The target is the putative HTH-type transcriptional regulator YvaP, from the Terrabacteria group.

Target sequence: MKNFEMCPRFEKAVDLLSKRWVALIVFVLIPGPCRFGEIESCLSNLSGKVLSDRLKELENEGIVQRTVYPDIPVRIEYSLTAKGTALAPILKEIGNWSSEWVELGAGSPS

Starting minibinder sequence: SRAEELKSEIRAMLDRYKDHPNLGKVLEEALDLKKKILEISNPEEKRSVLKFFEREFREFLKRIFQ

Here is the predicted structure of the unmutated complex.
Amino acid sequence: MKNFEMCPRFEKAVDLLSKRWVALIVFVLIPGPCRFGEIESCLSNLSGKVLSDRLKELENEGIVQRTVYPDIPVRIEYSLTAKGTALAPILKEIGNWSSEWVELGAGSPS
Amino acid sequence: SRAEELKSEIRAMLDRYKDHPNLGKVLEEALDLKKKILEISNPEEKRSVLKFFEREFREFLKRIFQ
Repeated sequence: MKNFEMCPRFEKAVDLLSKRWVALIVFVLIPGPCRFGEIESCLSNLSGKVLSDRLKELENEGIVQRTVYPDIPVRIEYSLTAKGTALAPILKEIGNWSSEWVELGAGSPS
Repeated sequence: SRAEELKSEIRAMLDRYKDHPNLGKVLEEALDLKKKILEISNPEEKRSVLKFFEREFREFLKRIFQ
């Protein structure tokens, strides 16, 4: 294995964060827990299937916690774990960098 | 009161970014505000301000992503 190919943790993190909606889902969860519909309504161009897939991936990675409350009907909430909250400084720097350096084409809304 | 001051700060912060959002700065200021909210000693007051923050932040995100 070459040196650059021996960074599986870094590569896994980059792969996860490179998925379009992962960073924004974490962003939405910063203030506190959300139900599925609340996340979906914040990210209007995100389909329910993609949101479900991303939340499952984030849960499997220990970034998001899915909590089932025994209400009638059952209430399901998504929240950030300590691991998920630790992404906030990284997302902050992505936001700062993108605001300064990323150009959008003419006529793109902001 | 401290709660009313923080609610005013939350609205002022979100208003600054409503037309020209910088998600990095929004996130930085949101984390700072959440820290201040969590430092409130009165539990009912803390919960009230945190719930207000959650609602206002989500409404802001709906507007800038739609």

Every structure and every effect on binding described here comes from computation, not from an experiment.

The first variant makes the edits E28G and F65Y in the binder. Glu28, on helix 2, rests against the target's Lys92, and Phe65, on helix 3, against its Leu24 and Leu43. The pair is predicted to leave binding about the same, so the starting sequence remains the working design. Gly28 hardly reaches Lys92, while Tyr65 keeps Leu24 and a backbone hydrogen bond to target Ser44 but loses Leu43. The lost contacts may count for little.

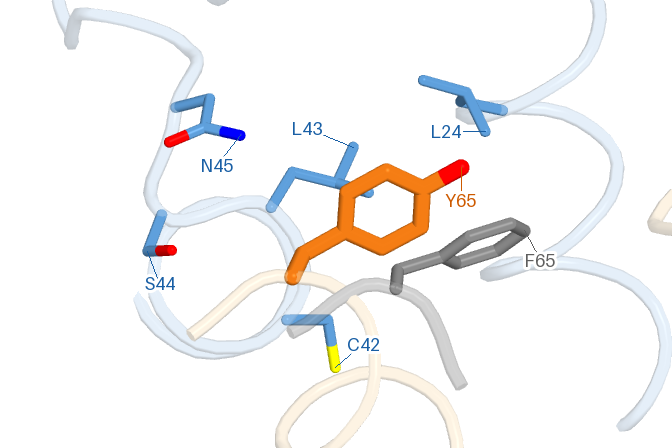
F65Y near target Leu24, Leu43 and Ser44, with the old side chain in gray, the new one in orange and target residues in blue. Here and below, any dashes link polar atoms that lie close in one sampled model; the description keeps to bonds found in a majority of the models.

E54Q and F57Y change two helix 3 residues that touch the target's Pro31, with Phe57 also meeting its Phe27. This variant is predicted to bind more tightly and becomes the working design. Gln54 adds a hydrogen bond to the target backbone at Pro33, and Tyr57 adds one at Phe27 while also reaching target Val28. Pairing these backbone groups probably outweighs the loss of binder Lys34's hydrogen bond to Pro31, though neither edit can be credited alone.

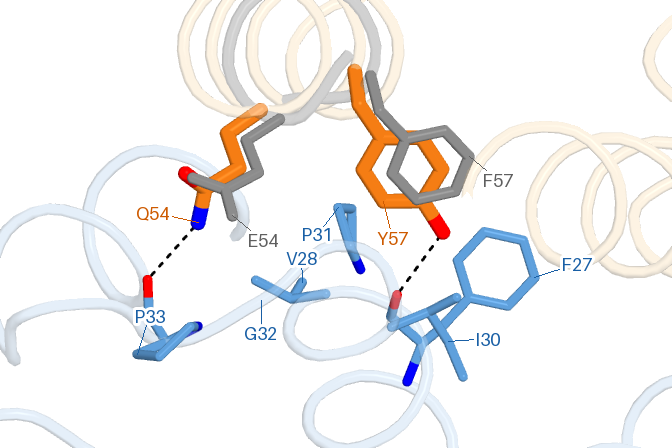
F57Y and E54Q beside target Phe27, Val28, Pro31 and Pro33.

Q54R replaces the glutamine bonded to target Pro33, and F65L replaces the ring lying on target Leu24 and Leu43. Predicted binding hardly moves, and neither edit is kept. Arg54 touches Pro31 without making the hydrogen bond, and Leu65 only grazes the target's Cys42, Leu43 and Ser44. The contacts do not explain why these losses are tolerated.

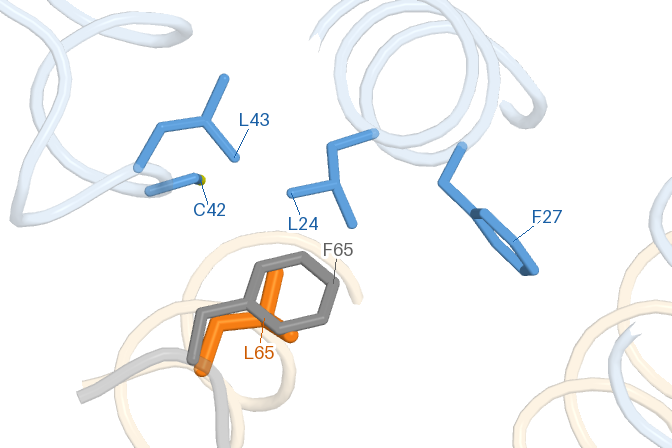
F65L among target Leu24, Phe27, Cys42 and Leu43.

K34Y alters a helix 2 lysine that lies against target Pro31 and hydrogen-bonds to the backbone of target Ile30. The edit is predicted to weaken binding and is dropped. Tyr34 touches the target's Pro31 and Gly32 but makes no such bond, and other losses include binder Arg58's salt bridge with target Glu38. A flexible lysine can probably reach a backbone oxygen that the stiffer tyrosine misses.

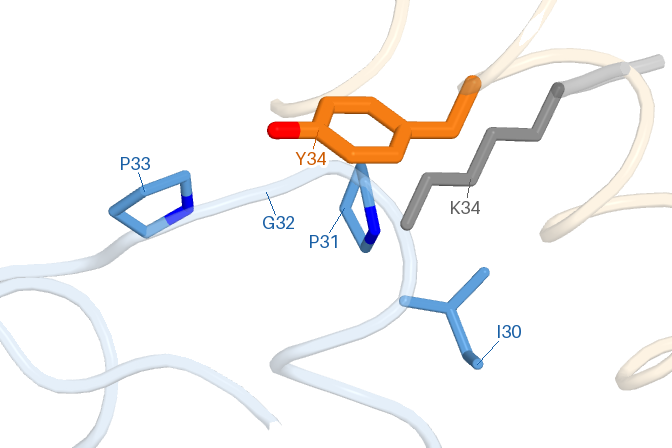
K34Y next to target Ile30, Pro31 and Gly32.

On helix 3, L61A shortens a leucine that contacts the target's Phe27 and Val28. It is predicted to improve binding and joins the working design. Ala61 now touches target Cys42, while the binder's Ile64 and Phe65 both gain contact with Phe27. The leucine may have acted as a wedge, keeping its neighbors from closing around the target's ring.

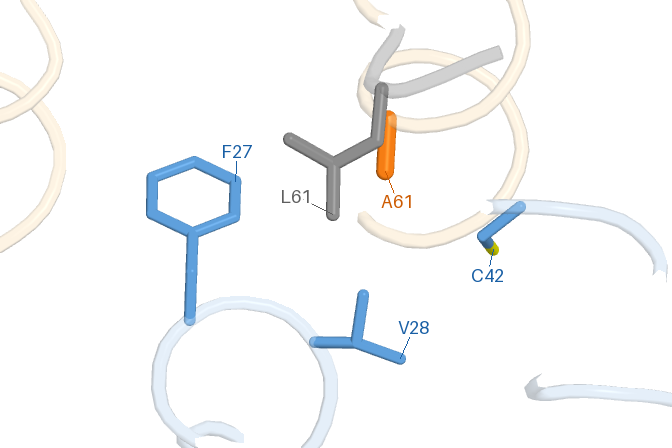
L61A facing target Phe27, Val28 and Cys42.

The next variant combines L23I, at a helix 2 leucine touching target Phe27, with A61I, at the alanine beside target Cys42. It is predicted to bind far worse, so the working design stands. Both isoleucines contact Phe27 and Ile61 retains Cys42, but binder Ile64 loses Phe27. Renewed crowding at position 61 is a plausible cause, although Ile23 may contribute.

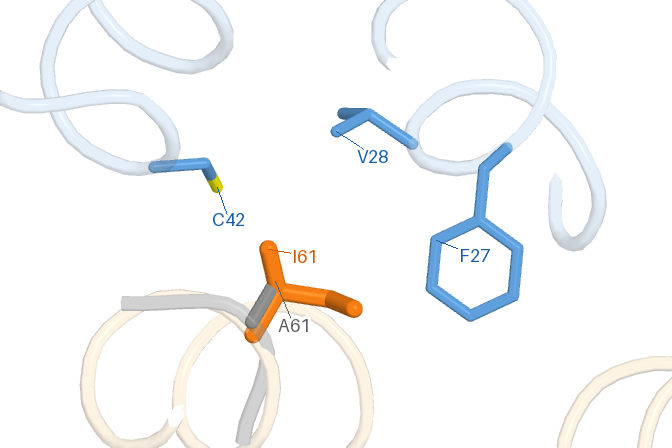
A61I with target Phe27, Val28 and Cys42.

L23F and F65L exchange residue types between two binder sites. Leu23 touches target Phe27, and Phe65 touches target Leu24, Phe27 and Leu43. Together the edits are predicted to strengthen binding, and both are carried forward. Phe23 spans the target's Ala23, Phe27 and Leu91, while Leu65 holds on to Leu24 and Phe27. Wider hydrophobic coverage at 23 could explain the gain, but so could a better fit at 65.

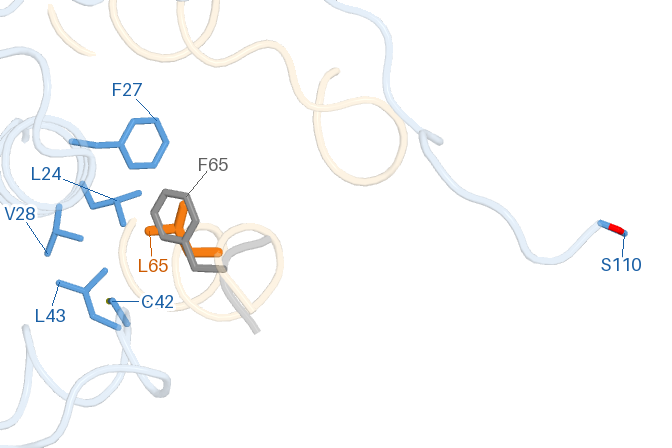
F65L near target Leu24, Phe27 and Leu43.

F23Y adds a hydroxyl to the ring spanning target Ala23, Phe27 and Leu91, and E28D shortens the acid lying against target Lys92. The variant is predicted to bind about as well as the working design and is set aside. Tyr23 gains a hydrogen bond to the Ala23 backbone and Asp28 a salt bridge with Lys92, while binder Leu65 loses target Leu24. The new polar bonds may only repay the cost of shedding water.

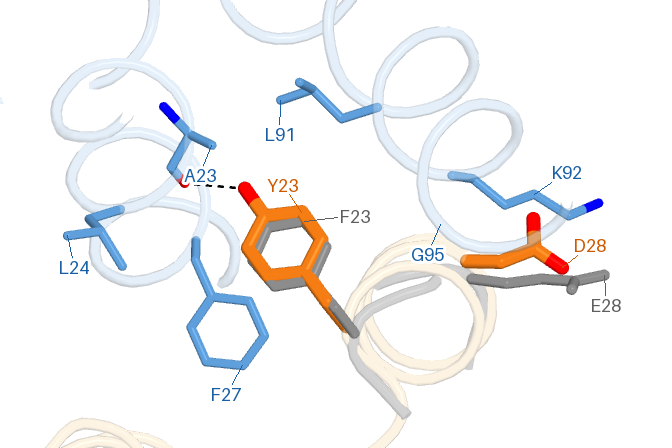
F23Y and E28D beside target Ala23, Phe27, Leu91 and Lys92.

Y57F and A61L come next. Binder Tyr57 hydrogen-bonds to the backbone of target Phe27, and Ala61 sits against target Cys42. The pair is predicted to impair binding severely and is discarded. Phe57 lacks the hydrogen bond and loses target Val28. Leu61 reaches Phe27 and Val28, but the binder's Ile64 and Leu65 both come away from Phe27. The missing hydroxyl and the added bulk may each play a part.

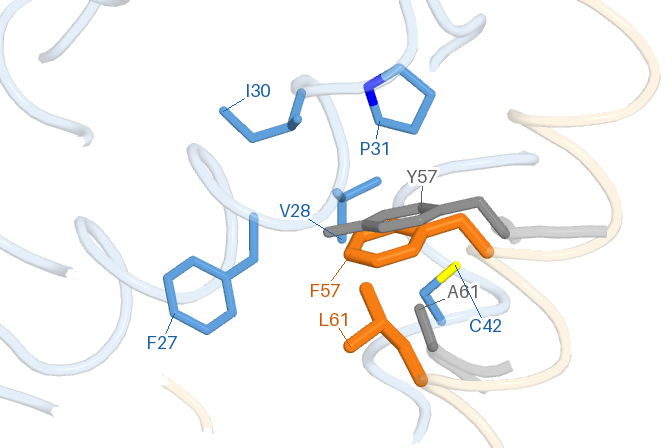
Y57F and A61L against target Phe27, Val28, Pro31 and Cys42.

Another variant pairs K34Y with L65F, changing the lysine bonded to target Ile30 and the leucine on target Leu24 and Phe27. It is predicted to bind more weakly and is not kept. Phe65 adds target Leu43, but Tyr34 touches only Pro31, and binder Leu31 also loses Ile30. The result resembles K34Y alone, suggesting that the looser hold on Ile30 matters.

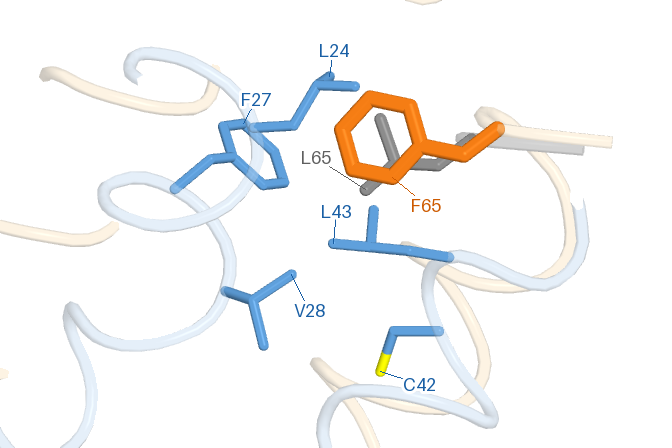
L65F among target Leu24, Phe27 and Leu43.

K34E reverses the charge of that lysine at target Ile30 and Pro31, while F60M replaces a helix 3 ring that only brushes target Phe27. These edits are predicted to weaken binding, leaving the working design unchanged. Met60 makes fuller contact with Phe27, but Glu34 scarcely meets the target. A carboxylate cannot donate a hydrogen bond to a backbone oxygen, which may account for the loss, though Met60 is not tested alone.

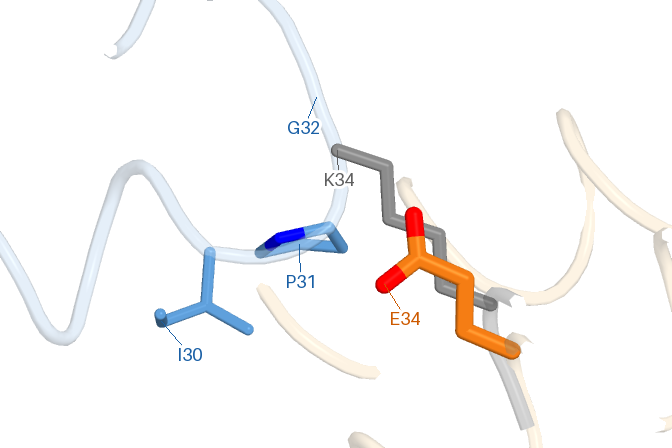
K34E near target Ile30, Pro31 and Gly32.

G24E and R58M act on helices 2 and 3, respectively. Gly24 has only glancing contact with target Lys92, Gly95 and Asn96, and Arg58 forms a salt bridge with target Glu38. No clear change in binding is predicted, so neither edit stays. Glu24 meets Gly95, and Met58 lies across the target's Cys34, Glu38 and Cys42. The new packing may offset the salt bridge, or that bridge may be worth little.

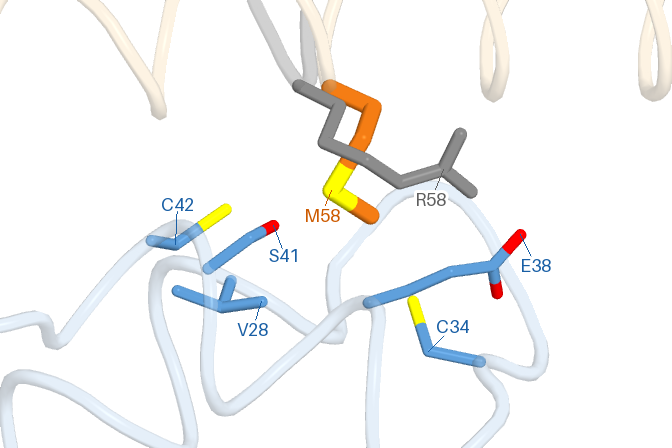
R58M beside target Cys34, Glu38 and Cys42.

R58V puts a short, branched side chain in place of the same arginine paired with target Glu38. The variant is predicted to bind better and becomes the working design. Val58 itself makes little contact, but binder Gln54 now touches target Cys34 and hydrogen-bonds to Glu38. The benefit seems indirect, with the smaller residue leaving room for its neighbor one helical turn away.

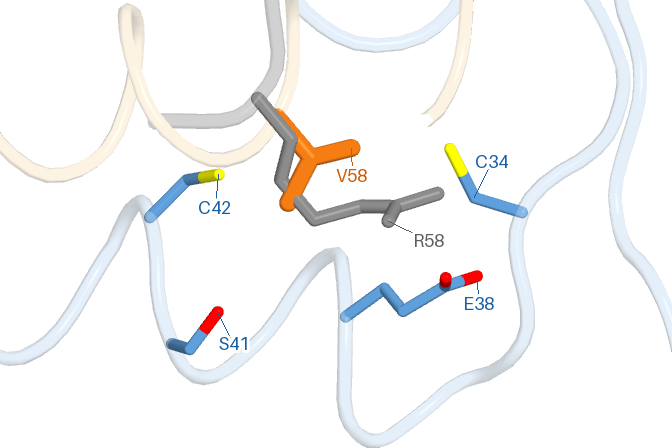
R58V facing target Cys34, Glu38, Ser41 and Cys42.

L31V trims a helix 2 leucine that touches the target's Ile30 and Ala88. Binding is predicted to stay much the same, and the leucine is retained. Val31 keeps Ile30 and loses Ala88, which suggests that the Ala88 contact adds little.

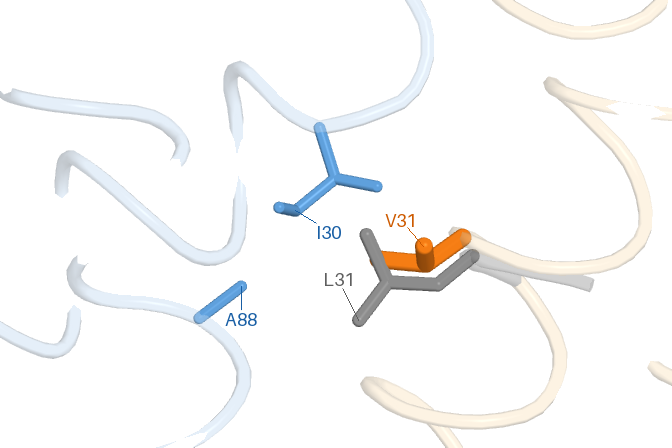
L31V with target Ile30 and Ala88.

A61L, on its own, enlarges the alanine next to target Cys42. This variant is predicted to bind much more weakly, so Ala61 stays. Leu61 contacts target Phe27, Val28 and Cys42, yet binder Ile64 and Leu65 again lose Phe27. With no other edit involved, this supports the idea that bulk at 61 gains its contacts at the expense of more useful ones nearby.

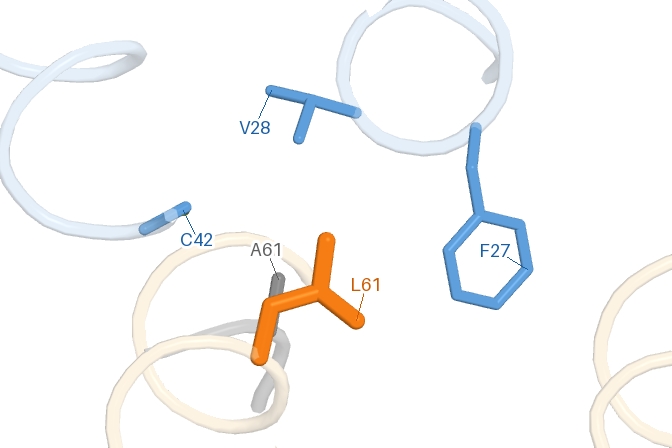
A61L against target Phe27, Val28 and Cys42.

V58M and K62E both fall on helix 3, where Val58 barely reaches the target and Lys62 rests on its Ser41 and Cys42. The combination is predicted to impair binding and is dropped. Met58 covers target Val28, Cys34, Glu38 and Cys42, but binder Gln54 loses Cys34 and its bond to Glu38. Glu62 keeps the lysine's contacts. Methionine may displace the glutamine, and the charge reversal could also contribute.

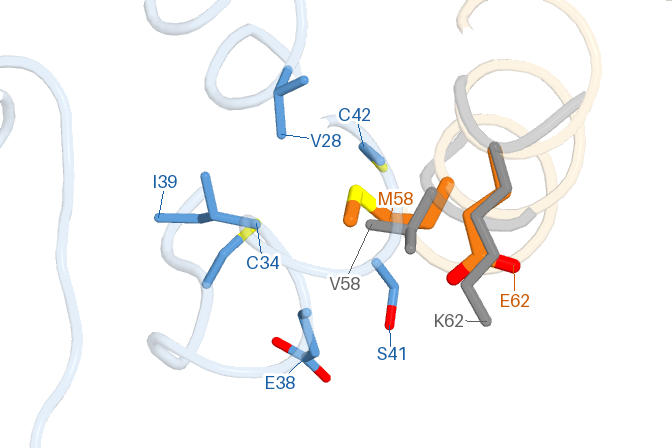
V58M and K62E near target Cys34, Glu38, Ser41 and Cys42.

G24S adds a small polar side chain where the binder's glycine skims target Lys92, Gly95 and Asn96. It is predicted to make little difference to binding and is not adopted. Ser24 hydrogen-bonds to Lys92 and Asn96 and touches Gly95, while binder Leu27 loses target Phe27. The polar gains may be cancelled by that lost packing or by the cost of displacing water.

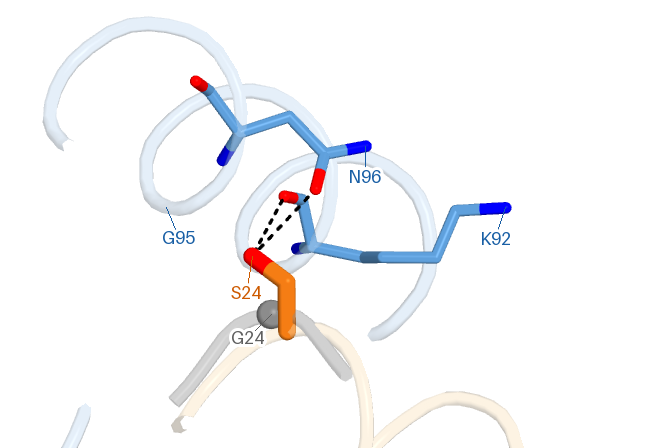
G24S beside target Lys92, Gly95 and Asn96.

The best design overall carries L23F, E54Q, F57Y, R58V, L61A and F65L. It is predicted to bind far more tightly than the starting design, and its interface is modelled with confidence.

Final sequence: SRAEELKSEIRAMLDRYKDHPNFGKVLEEALDLKKKILEISNPEEKRSVLKFFQREYVEFAKRILQ

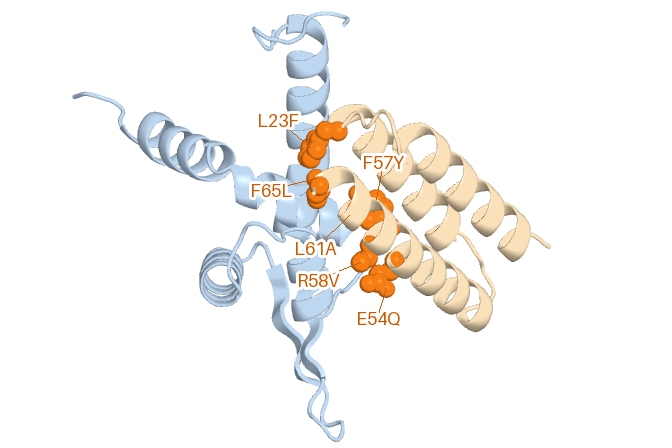
The final complex, with the target in pale blue, the binder in pale orange and side chains that differ from the start as orange spheres.

The predictions favor a binder that surrounds the target's Phe27 with hydrophobic side chains, here Phe23, Val26 and Leu27 from helix 2 and Tyr57, Ile64 and Leu65 from helix 3. They also favor hydrogen-bond donors beside that patch: binder Lys34 to the backbone of target Ile30, binder Tyr57 to the backbone of target Phe27, and binder Gln54 to target Glu38. The support for the choices at binder positions 23, 54, 57 and 65 comes only from paired edits. Small residues are preferred at two binder positions, alanine at 61 and valine at 58, apparently because they let their neighbors reach the target.

The main things to avoid in the binder are leucine or isoleucine at 61 and tyrosine or glutamate at 34, since every variant introducing one is predicted to bind worse, and far worse in the case of 61. Binder positions 24, 28 and 31 appear tolerant of the edits tried, and extra polar bonds to the target's Lys92 and Asn96 bring no clear predicted gain.